# Thymidine kinase and a helical minibinder: substitutions across the interface

Target, thymidine kinase from Carboxydothermus (possibly a single domain of it): MGRIEVITGPMFSGKSEELVRRALRLMYAKKKVIAFHHALDNRFGHKKIVSRSGFELESYPVQNFAFEVIWDLAKDYDAVLVDEAQFFSDELVDTCLNLRRRSKIVVVSGLDLDVYENPFGPMPKLLALADRVDKLKAVCFECGEEATISYRLSGEKEQIVVGDKNYIALCYRCYYAKKKEER

Starting minibinder, 65 residues: NLEELMLRKQRKFENEMAYAFTDFYMKNRGLPPEEHEKKEAAFLKKMEKKTEEFEKEMEELKKQQ

Predicted starting complex, target first:
């Protein structure tokens, strides 16, 4: 039977590592797996990923509205994985629902909130519709407690700013303390 | 309306790009790393040019309204 699983959490919470872990488990269960990611992270073609056992999970770049390729390729696979889902349009929701109807296993990884604690892309709807949800935590950069917020160190105000080096993870207490310092 | 036209063009462009990227990586799977890197560099340059041309097209459409 088809299902939708969602992995979410702030930056540095291990979302992509968990996505790869699930891919490997599906492959051990004799499932064919295909992975996609939002092209924004790989505008010039970077890709991923080697497991501890030496298996490589190839991921294909897809932009905001490029769901026809996902449809065409998914017919030959048992499971469809989508990384950085927050960058996609809301059409990803319908795509996931239709894949589930076709008995596909769908695993989505992404940020639920942006750095301003606003809902990010299709993630809130996916969280509501998922058959399984895992909200991962990072380690707070300031205090070491569980962190749920991605905090931008650089001054850009756009919702999307690429580059892990520009961010830390914070718990909410340290986050609001830092916001007060900036004022 | 302009918003619907622009969305339709964006959707078409993005699907064309996605097919090109998936086709490139699937066809070149298993190449020696040096050959793969050379072909990838050329491919990415081509795709960057296509993106720039599309962005110019979309800006021109905005100016007409």
């Amino acid at each position: 039977m088809g299902r939708i699983e969602v992995i979410t959490g702030p930056m540095f919470s291990g979302k992509s590592e968990e996505l790869v872990r699930r891919a490997l488990r599906l492959m051990y269960a004799k499932k064919k797996v295909i992975a996609f990611h939002h092209a924004l992270d790989n505008r010039f073609g970077h890709k991923k990923i080697v497991s501890r056992s030496g298996f490589e999970l190839e991921s294909y770049p897809v932009q905001n509205f490029a769901f026809e390729v996902i449809w065409d390729l998914a017919k030959d696979y048992d499971a469809v994985l989508v990384d950085e889902a927050q960058f996609f349009s809301d059409e990803l929701v319908d795509t996931c629902l239709n894949l589930r109807r076709r008995s596909k296993i769908v695993v989505v990884s992404g940020l639920d909130l942006d750095v301003y604690e606003n809902p990010f892309g299709p993630m809130p709807k996916l969280l509501a519709l998922a058959d399984r949800v895992d909200k991962l935590k990072a380690v707070c950069f300031e205090c070491g407690e569980e962190a749920t917020i991605s905090y931008r160190l650089s001054g850009e105000k756009e919702q999307i700013v690429v580059g892990d080096k520009n961010y830390i993870a914070l718990c909410y207490r340290c986050y609001y303390a830092k916001k007060k310092e900036e004022r | 309306n302009l918003e619907e036209l622009m969305l339709r063009k964006q959707r078409k462009f993005e699907n064309e790009m996605a097919y090109a990227f998936t086709d490139f990586y699937m066809k070149n799977r298993g190449l020696p790393p040096e050959e793969h890197e050379k072909k990838e560099a050329a491919f990415l340059k081509k795709m960057e040019k296509k993106t720039e041309e599309f962005e110019k097209e979309m800006e021109e459409l905005k100016k007409q309204q």

All structures and all statements about binding here are computed by a structure prediction model; no assay has measured any of them.

## The middle of the first helix

The first mutant combines N15D and M26W, both in helix 1 of the binder. In the parent, which is here the starting design, the N15 side chain hydrogen-bonds to the backbone of target residues F65 and E68 and sits against A66 and E68. M26 lies further along the helix, against target Y60 and L73. Predicted affinity class for N15D with M26W: severely compromised. The model no longer settles on a placement for this mutant, so no new contacts can be read. Aspartate brings a negative charge close to target E68, and tryptophan is much bulkier than methionine; either change could plausibly be at fault, and the pair does not say which. The parent is kept.

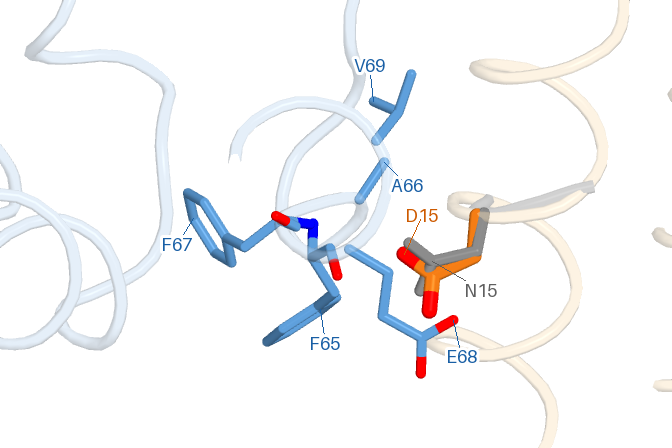
N15D, laid onto the parent's pose, with the old side chain in gray, the new one in orange and target residues F65, A66, F67, E68 and V69 in blue. Each close-up shows one of several predicted models, with close polar atoms joined by dashes; the text goes by what most predictions agree on, which may be fewer bonds.

The next mutant carries F21M and M26K. F21 rests on target P61, while M26 covers Y60 and L73. The F21M, M26K double substitution is predicted to reduce affinity for the target. M21 still touches P61 and adds a contact with target F44, but K26 keeps only Y60 and gives up L73. A likely reason is that a charged lysine suits the apolar side chain of L73 less well than methionine does, although the contribution of F21M cannot be separated. The parent stays unchanged.

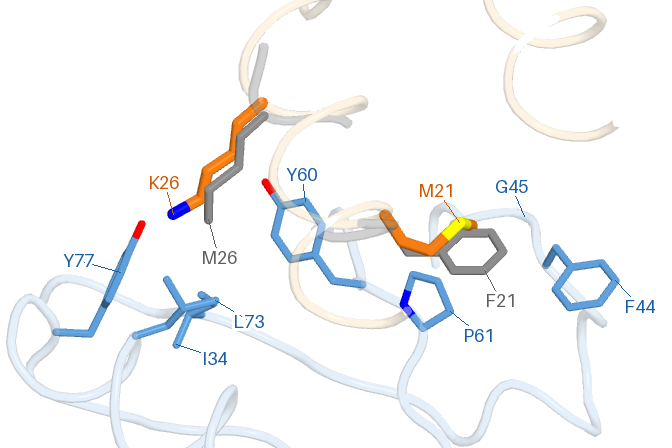
F21M and M26K beside target residues I34, F44, G45, Y60, P61, L73 and Y77.

## The Q63–A66 loop

E14W and E48G are made together. E14, in helix 1, packs against target Q63, N64 and F65, and its side chain hydrogen-bonds to the backbone of N64 and F65. E48, in helix 2, leans on target F44. The E14W, E48G mutant is expected to bind the target far less avidly than the parent. Its pose is too uncertain to yield contacts. Tryptophan has no carboxylate with which to replace E14's hydrogen bonds, which may account for much of the loss, but removing the E48 side chain could also contribute. Neither substitution is carried forward.

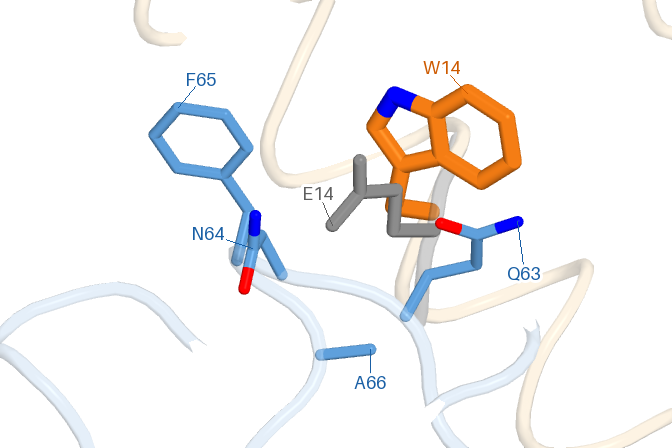
E14W at the loop formed by target residues Q63, N64, F65 and A66.

E14K tests the same position alone, starting from the same glutamate contacts with Q63, N64 and F65. Engineered into the parent, E14K is predicted to loosen binding to the target greatly. Again no reliable pose emerges. Lysine is similar in length to glutamate but opposite in charge, so the inference is that this site depends on the acidic group rather than on mere reach. The parent keeps E14.

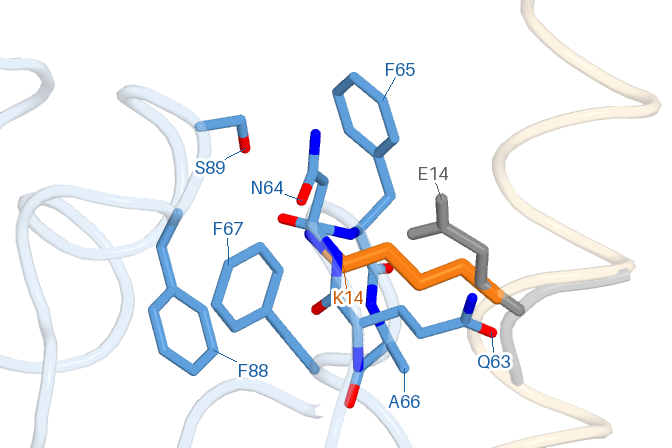
E14K, laid onto the parent's pose, with target residues Q63, N64, F65, A66, F67, F88 and S89.

The following mutant pairs E14D with T22V. E14 has the loop contacts already described; T22, two helical turns along, packs on target Y60 and L73. In silico, E14D with T22V should raise affinity for the target. D14 retains the acid and a side-chain hydrogen bond to the backbone of F65, loses the one to N64, and packs on Q63, F65 and A66. V22 keeps both Y60 and L73. Valine is less polar than threonine, which plausibly suits those two neighbors, but the gain belongs to the pair and cannot be assigned to either member. Both substitutions enter the parent.

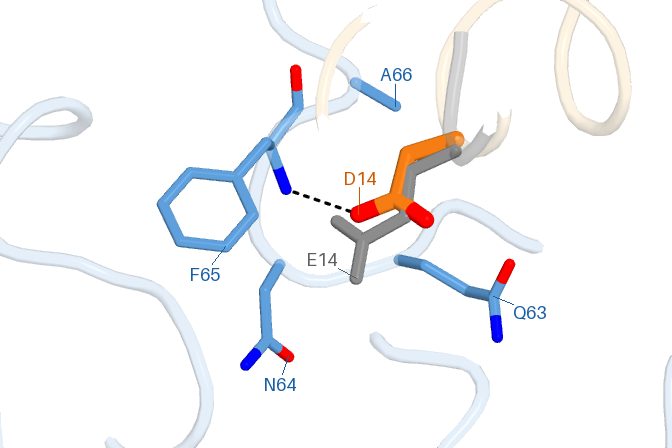
E14D at target residues Q63, N64, F65 and A66.

## From F65 to V69

L7M changes a residue near the start of helix 1 whose only contact is with target F65. Against the parent, the L7M variant is predicted to tie on affinity. M7 packs on F65 just as L7 does. Both side chains are apolar and of similar size, which probably explains the indifference. The parent retains L7.

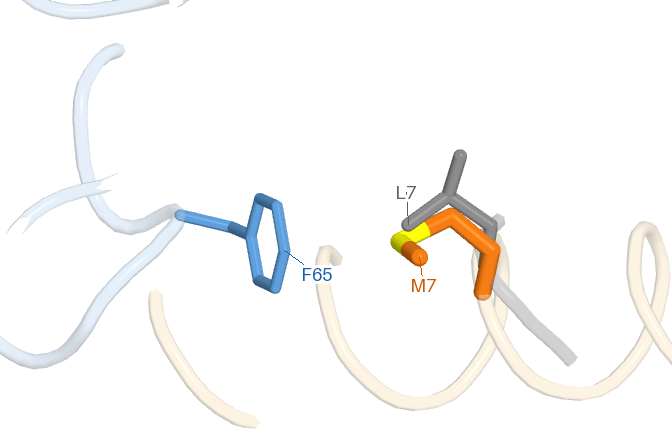
L7M against target residue F65.

A18E falls at the center of helix 1, where the small A18 side chain sits against target V62 and V69. Predicted affinity class for A18E: severely compromised. No dependable pose remains. Glutamate is both larger than alanine and charged, and either property would be poorly suited to a site lined by two valines. A18 stays.

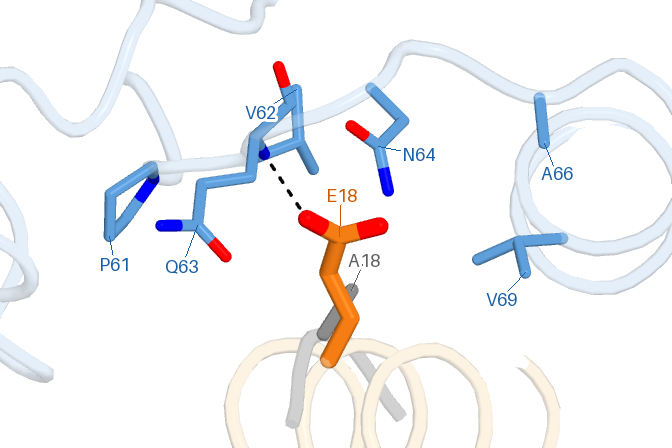
A18E near target residues P61, V62, Q63, N64, A66 and V69.

Q10W is combined with D14E, which returns position 14 to its original glutamate. Q10 packs on target F65; D14 packs on Q63, F65 and A66 and hydrogen-bonds to the backbone of F65. The Q10W, D14E double substitution is predicted to reduce affinity for the target. Yet W10 still packs on F65, and E14 keeps all of D14's contacts while adding a hydrogen bond to the backbone of N64. The contacts therefore do not explain the result, and the two changes cannot be told apart. The parent keeps Q10 and D14.

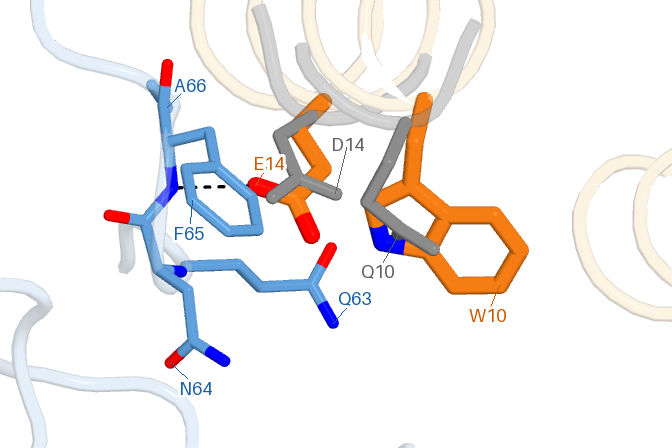
Q10W and D14E beside target residues Q63, N64, F65 and A66.

N15I and A18L come together. In the current parent, the N15 side chain hydrogen-bonds to the backbone of target F65, E68 and V69 and packs on A66 and E68, while A18 touches V62 and V69. The N15I, A18L mutant is expected to bind the target far less avidly than the parent. The prediction offers no trustworthy pose. Isoleucine cannot make the side-chain hydrogen bonds of asparagine, and leucine needs more room than alanine; one or both may matter. Neither is kept.

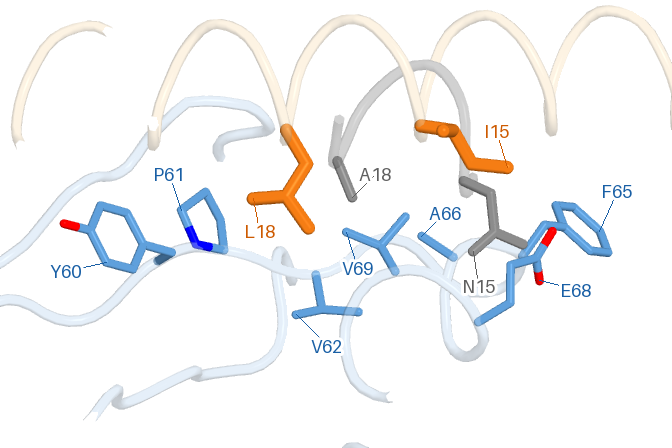
N15I and A18L near target residues Y60, P61, V62, F65, A66, E68 and V69.

## The F44–H46 loop and the second helix

F21A trims a helix 1 residue that packs on target F44 and P61, and H36F alters a helix 2 residue with no steady contact of its own. Engineered into the parent, F21A with H36F is predicted to tighten binding to the target. A21 still meets P61 but not F44, and F36 now packs on target H46. Elsewhere, binder Y25 gains a side-chain hydrogen bond to the backbone of F44 and new packing on G45 and P61, while Y19 stops packing on D72. The smaller alanine may leave space for Y25, and an aromatic ring at position 36 suits H46, but the shares of the two are unresolved. Both substitutions join the parent.

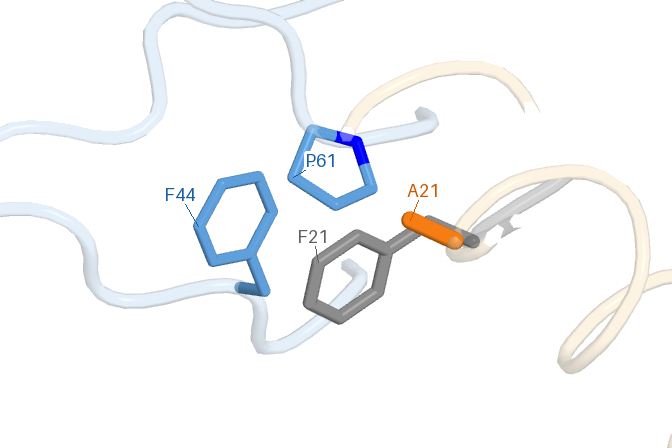
F21A beside target residues F44 and P61.

F43S and L44Q are neighbors in helix 2. F43 makes only slight contact with target F44, whereas L44 packs on it properly. In silico, F43S with L44Q should lower affinity for the target. S43 has no steady contact, Q44 only grazes N42, F44 and G45, and binder T51 loses its packing on N42. Replacing two apolar side chains with polar ones beside an aromatic residue probably weakens this edge, though the pair leaves the division of blame open. The parent keeps F43 and L44.

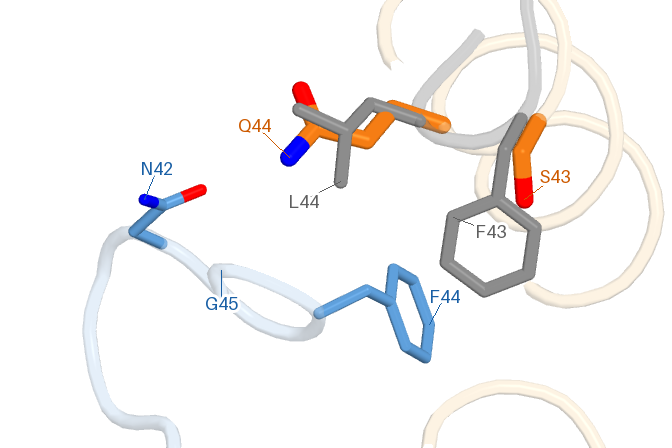
F43S and L44Q near target residues N42, F44 and G45.

## The E68–D72 helix

A18G revisits the center of helix 1, where A18 packs on target V62 and V69. Against the parent, the A18G variant is predicted to win on affinity. G18 itself makes only light contact with P61, V62 and V69, but nearby Y19 gains a side-chain hydrogen bond to the backbone of E68 and packs on D72 again. Glycine is the smallest residue available, so the likely benefit is a closer fit around it rather than any contact of its own. A18G is carried forward.

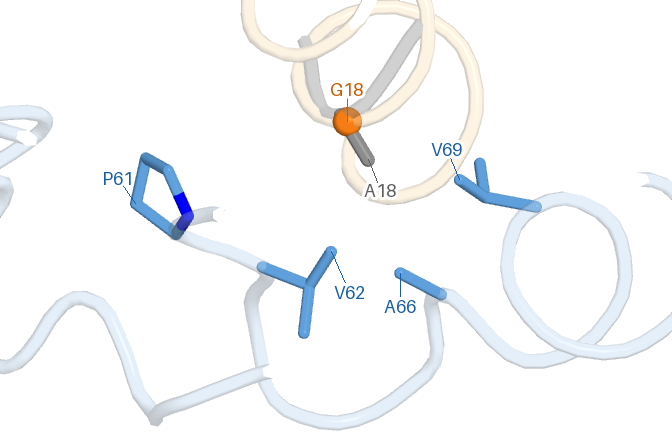
A18G near target residues P61, V62, A66 and V69.

R11F and N15V are introduced together. R11 packs on target F65 and forms a salt bridge with E91. N15 now hydrogen-bonds through its side chain to the backbone of F65, F67, E68 and V69, and packs on A66, E68 and V69. Predicted affinity class for R11F with N15V: severely compromised. No confident arrangement is recovered. Phenylalanine cannot form the salt bridge, and valine cannot form the hydrogen bonds, so each substitution removes a polar interaction; their separate costs are unknown. The parent retains R11 and N15.

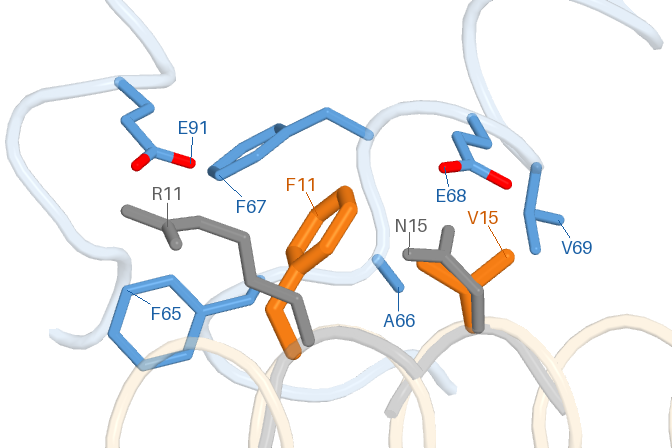
R11F and N15V, laid onto the parent's pose, with target residues F65, A66, F67, E68, V69 and E91.

Y19F removes a single hydroxyl. Y19 hydrogen-bonds to D72 and to the backbone of E68, and packs on V69 and D72. The Y19F substitution is predicted to reduce affinity for the target. F19 still packs on E68, V69 and D72, but both hydrogen bonds are gone. Contacts also thin out nearby: D14 loses its hydrogen bond to the backbone of N64, N15 its packing on V69, and Y25 its packing on G45. Since the ring stays in place, the missing hydroxyl is the probable cause. Y19 remains in the parent.

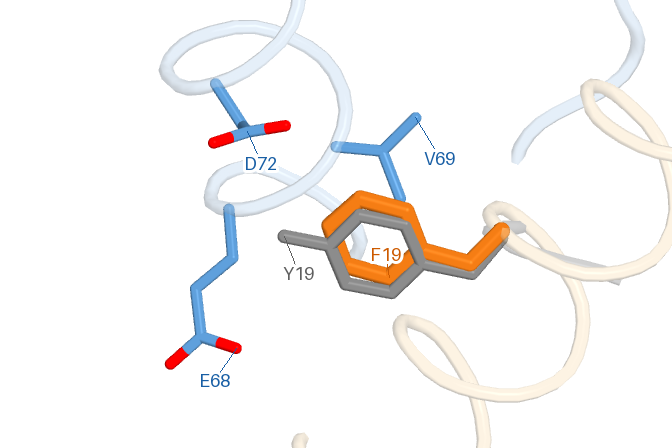
Y19F at target residues E68, V69 and D72.

## The outer side of the first helix

R8E reverses a charge near the start of helix 1, at a residue with no steady target contact. The R8E mutant should bind the target just as the parent does. E8 also has no steady contact; the one recorded difference is that F36 no longer packs on H46. A side chain that does not meet the target has little direct influence on it, which fits the result. The parent keeps R8.

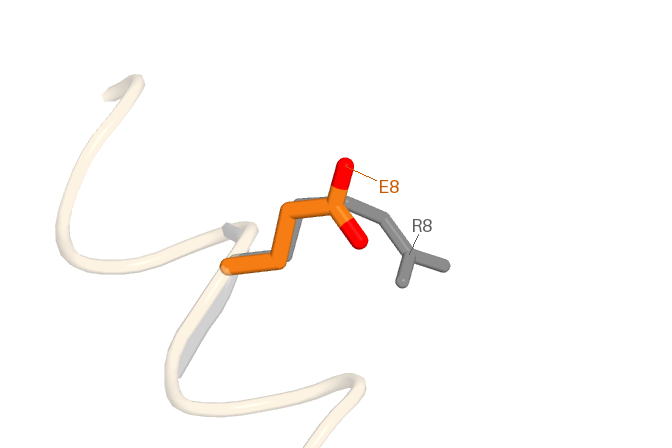
R8E, at a position with no target residue close enough to be drawn.

## The final design

The best design overall is the A18G mutant, which carries E14D, T22V, F21A, H36F and A18G. It is predicted to bind far more avidly than the starting design.

Final minibinder: NLEELMLRKQRKFDNEMGYAAVDFYMKNRGLPPEEFEKKEAAFLKKMEKKTEEFEKEMEELKKQQ

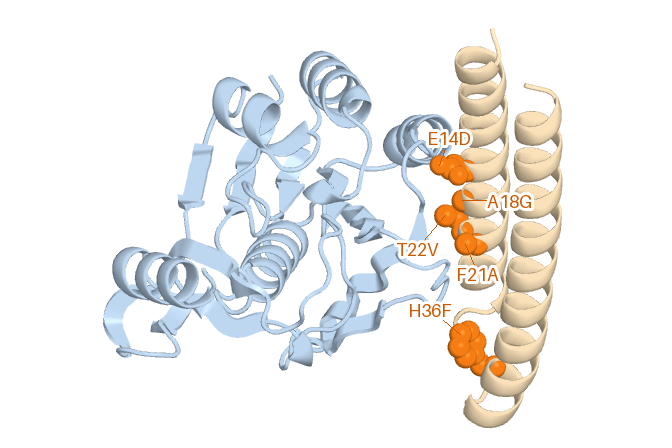
The complete final complex, with the target in pale blue, the binder in pale orange and the side chains that differ from the start as orange spheres.

## What this target wants from a binder

The predictions favor a first helix that combines polar anchors with small, closely fitted residues. Position 14 wants a short acidic side chain for the backbone of the N64–F65 loop: lysine alone is very costly, and tryptophan fails in company with E48G. Whether aspartate truly surpasses glutamate is unsettled, because each comparison includes a second change. Position 15 appears to want asparagine, which reaches the backbone from F65 to V69; aspartate, isoleucine and valine all appear in heavily weakened mutants, though always with a partner. Position 19 wants tyrosine, ring and hydroxyl together, for E68, V69 and D72.

Position 18 wants as little side chain as possible. Glycine is favored over alanine, glutamate is very costly, and leucine appears only in a weakened pair. At positions 22 and 26, apolar residues of moderate size, valine and methionine, suit Y60 and, at position 22, L73 as well; lysine or tryptophan at 26 is best avoided, with the caution that both were paired. Alanine at 21 and phenylalanine at 36 are favored as a pair, alongside fuller contacts from Y25.

At the edges, an apolar residue at 7 serves F65, with leucine and methionine interchangeable. R11 offers a salt bridge to E91, and R29 another to E58, although R29 is never varied and R11 only alongside N15. L44 gives F44 an apolar partner, and polar replacements at 43 and 44 together are disfavored. Position 8 tolerates either charge. Above all, the predictions advise against placing bulk or charge at position 18, and against giving up the polar groups at positions 14 and 19.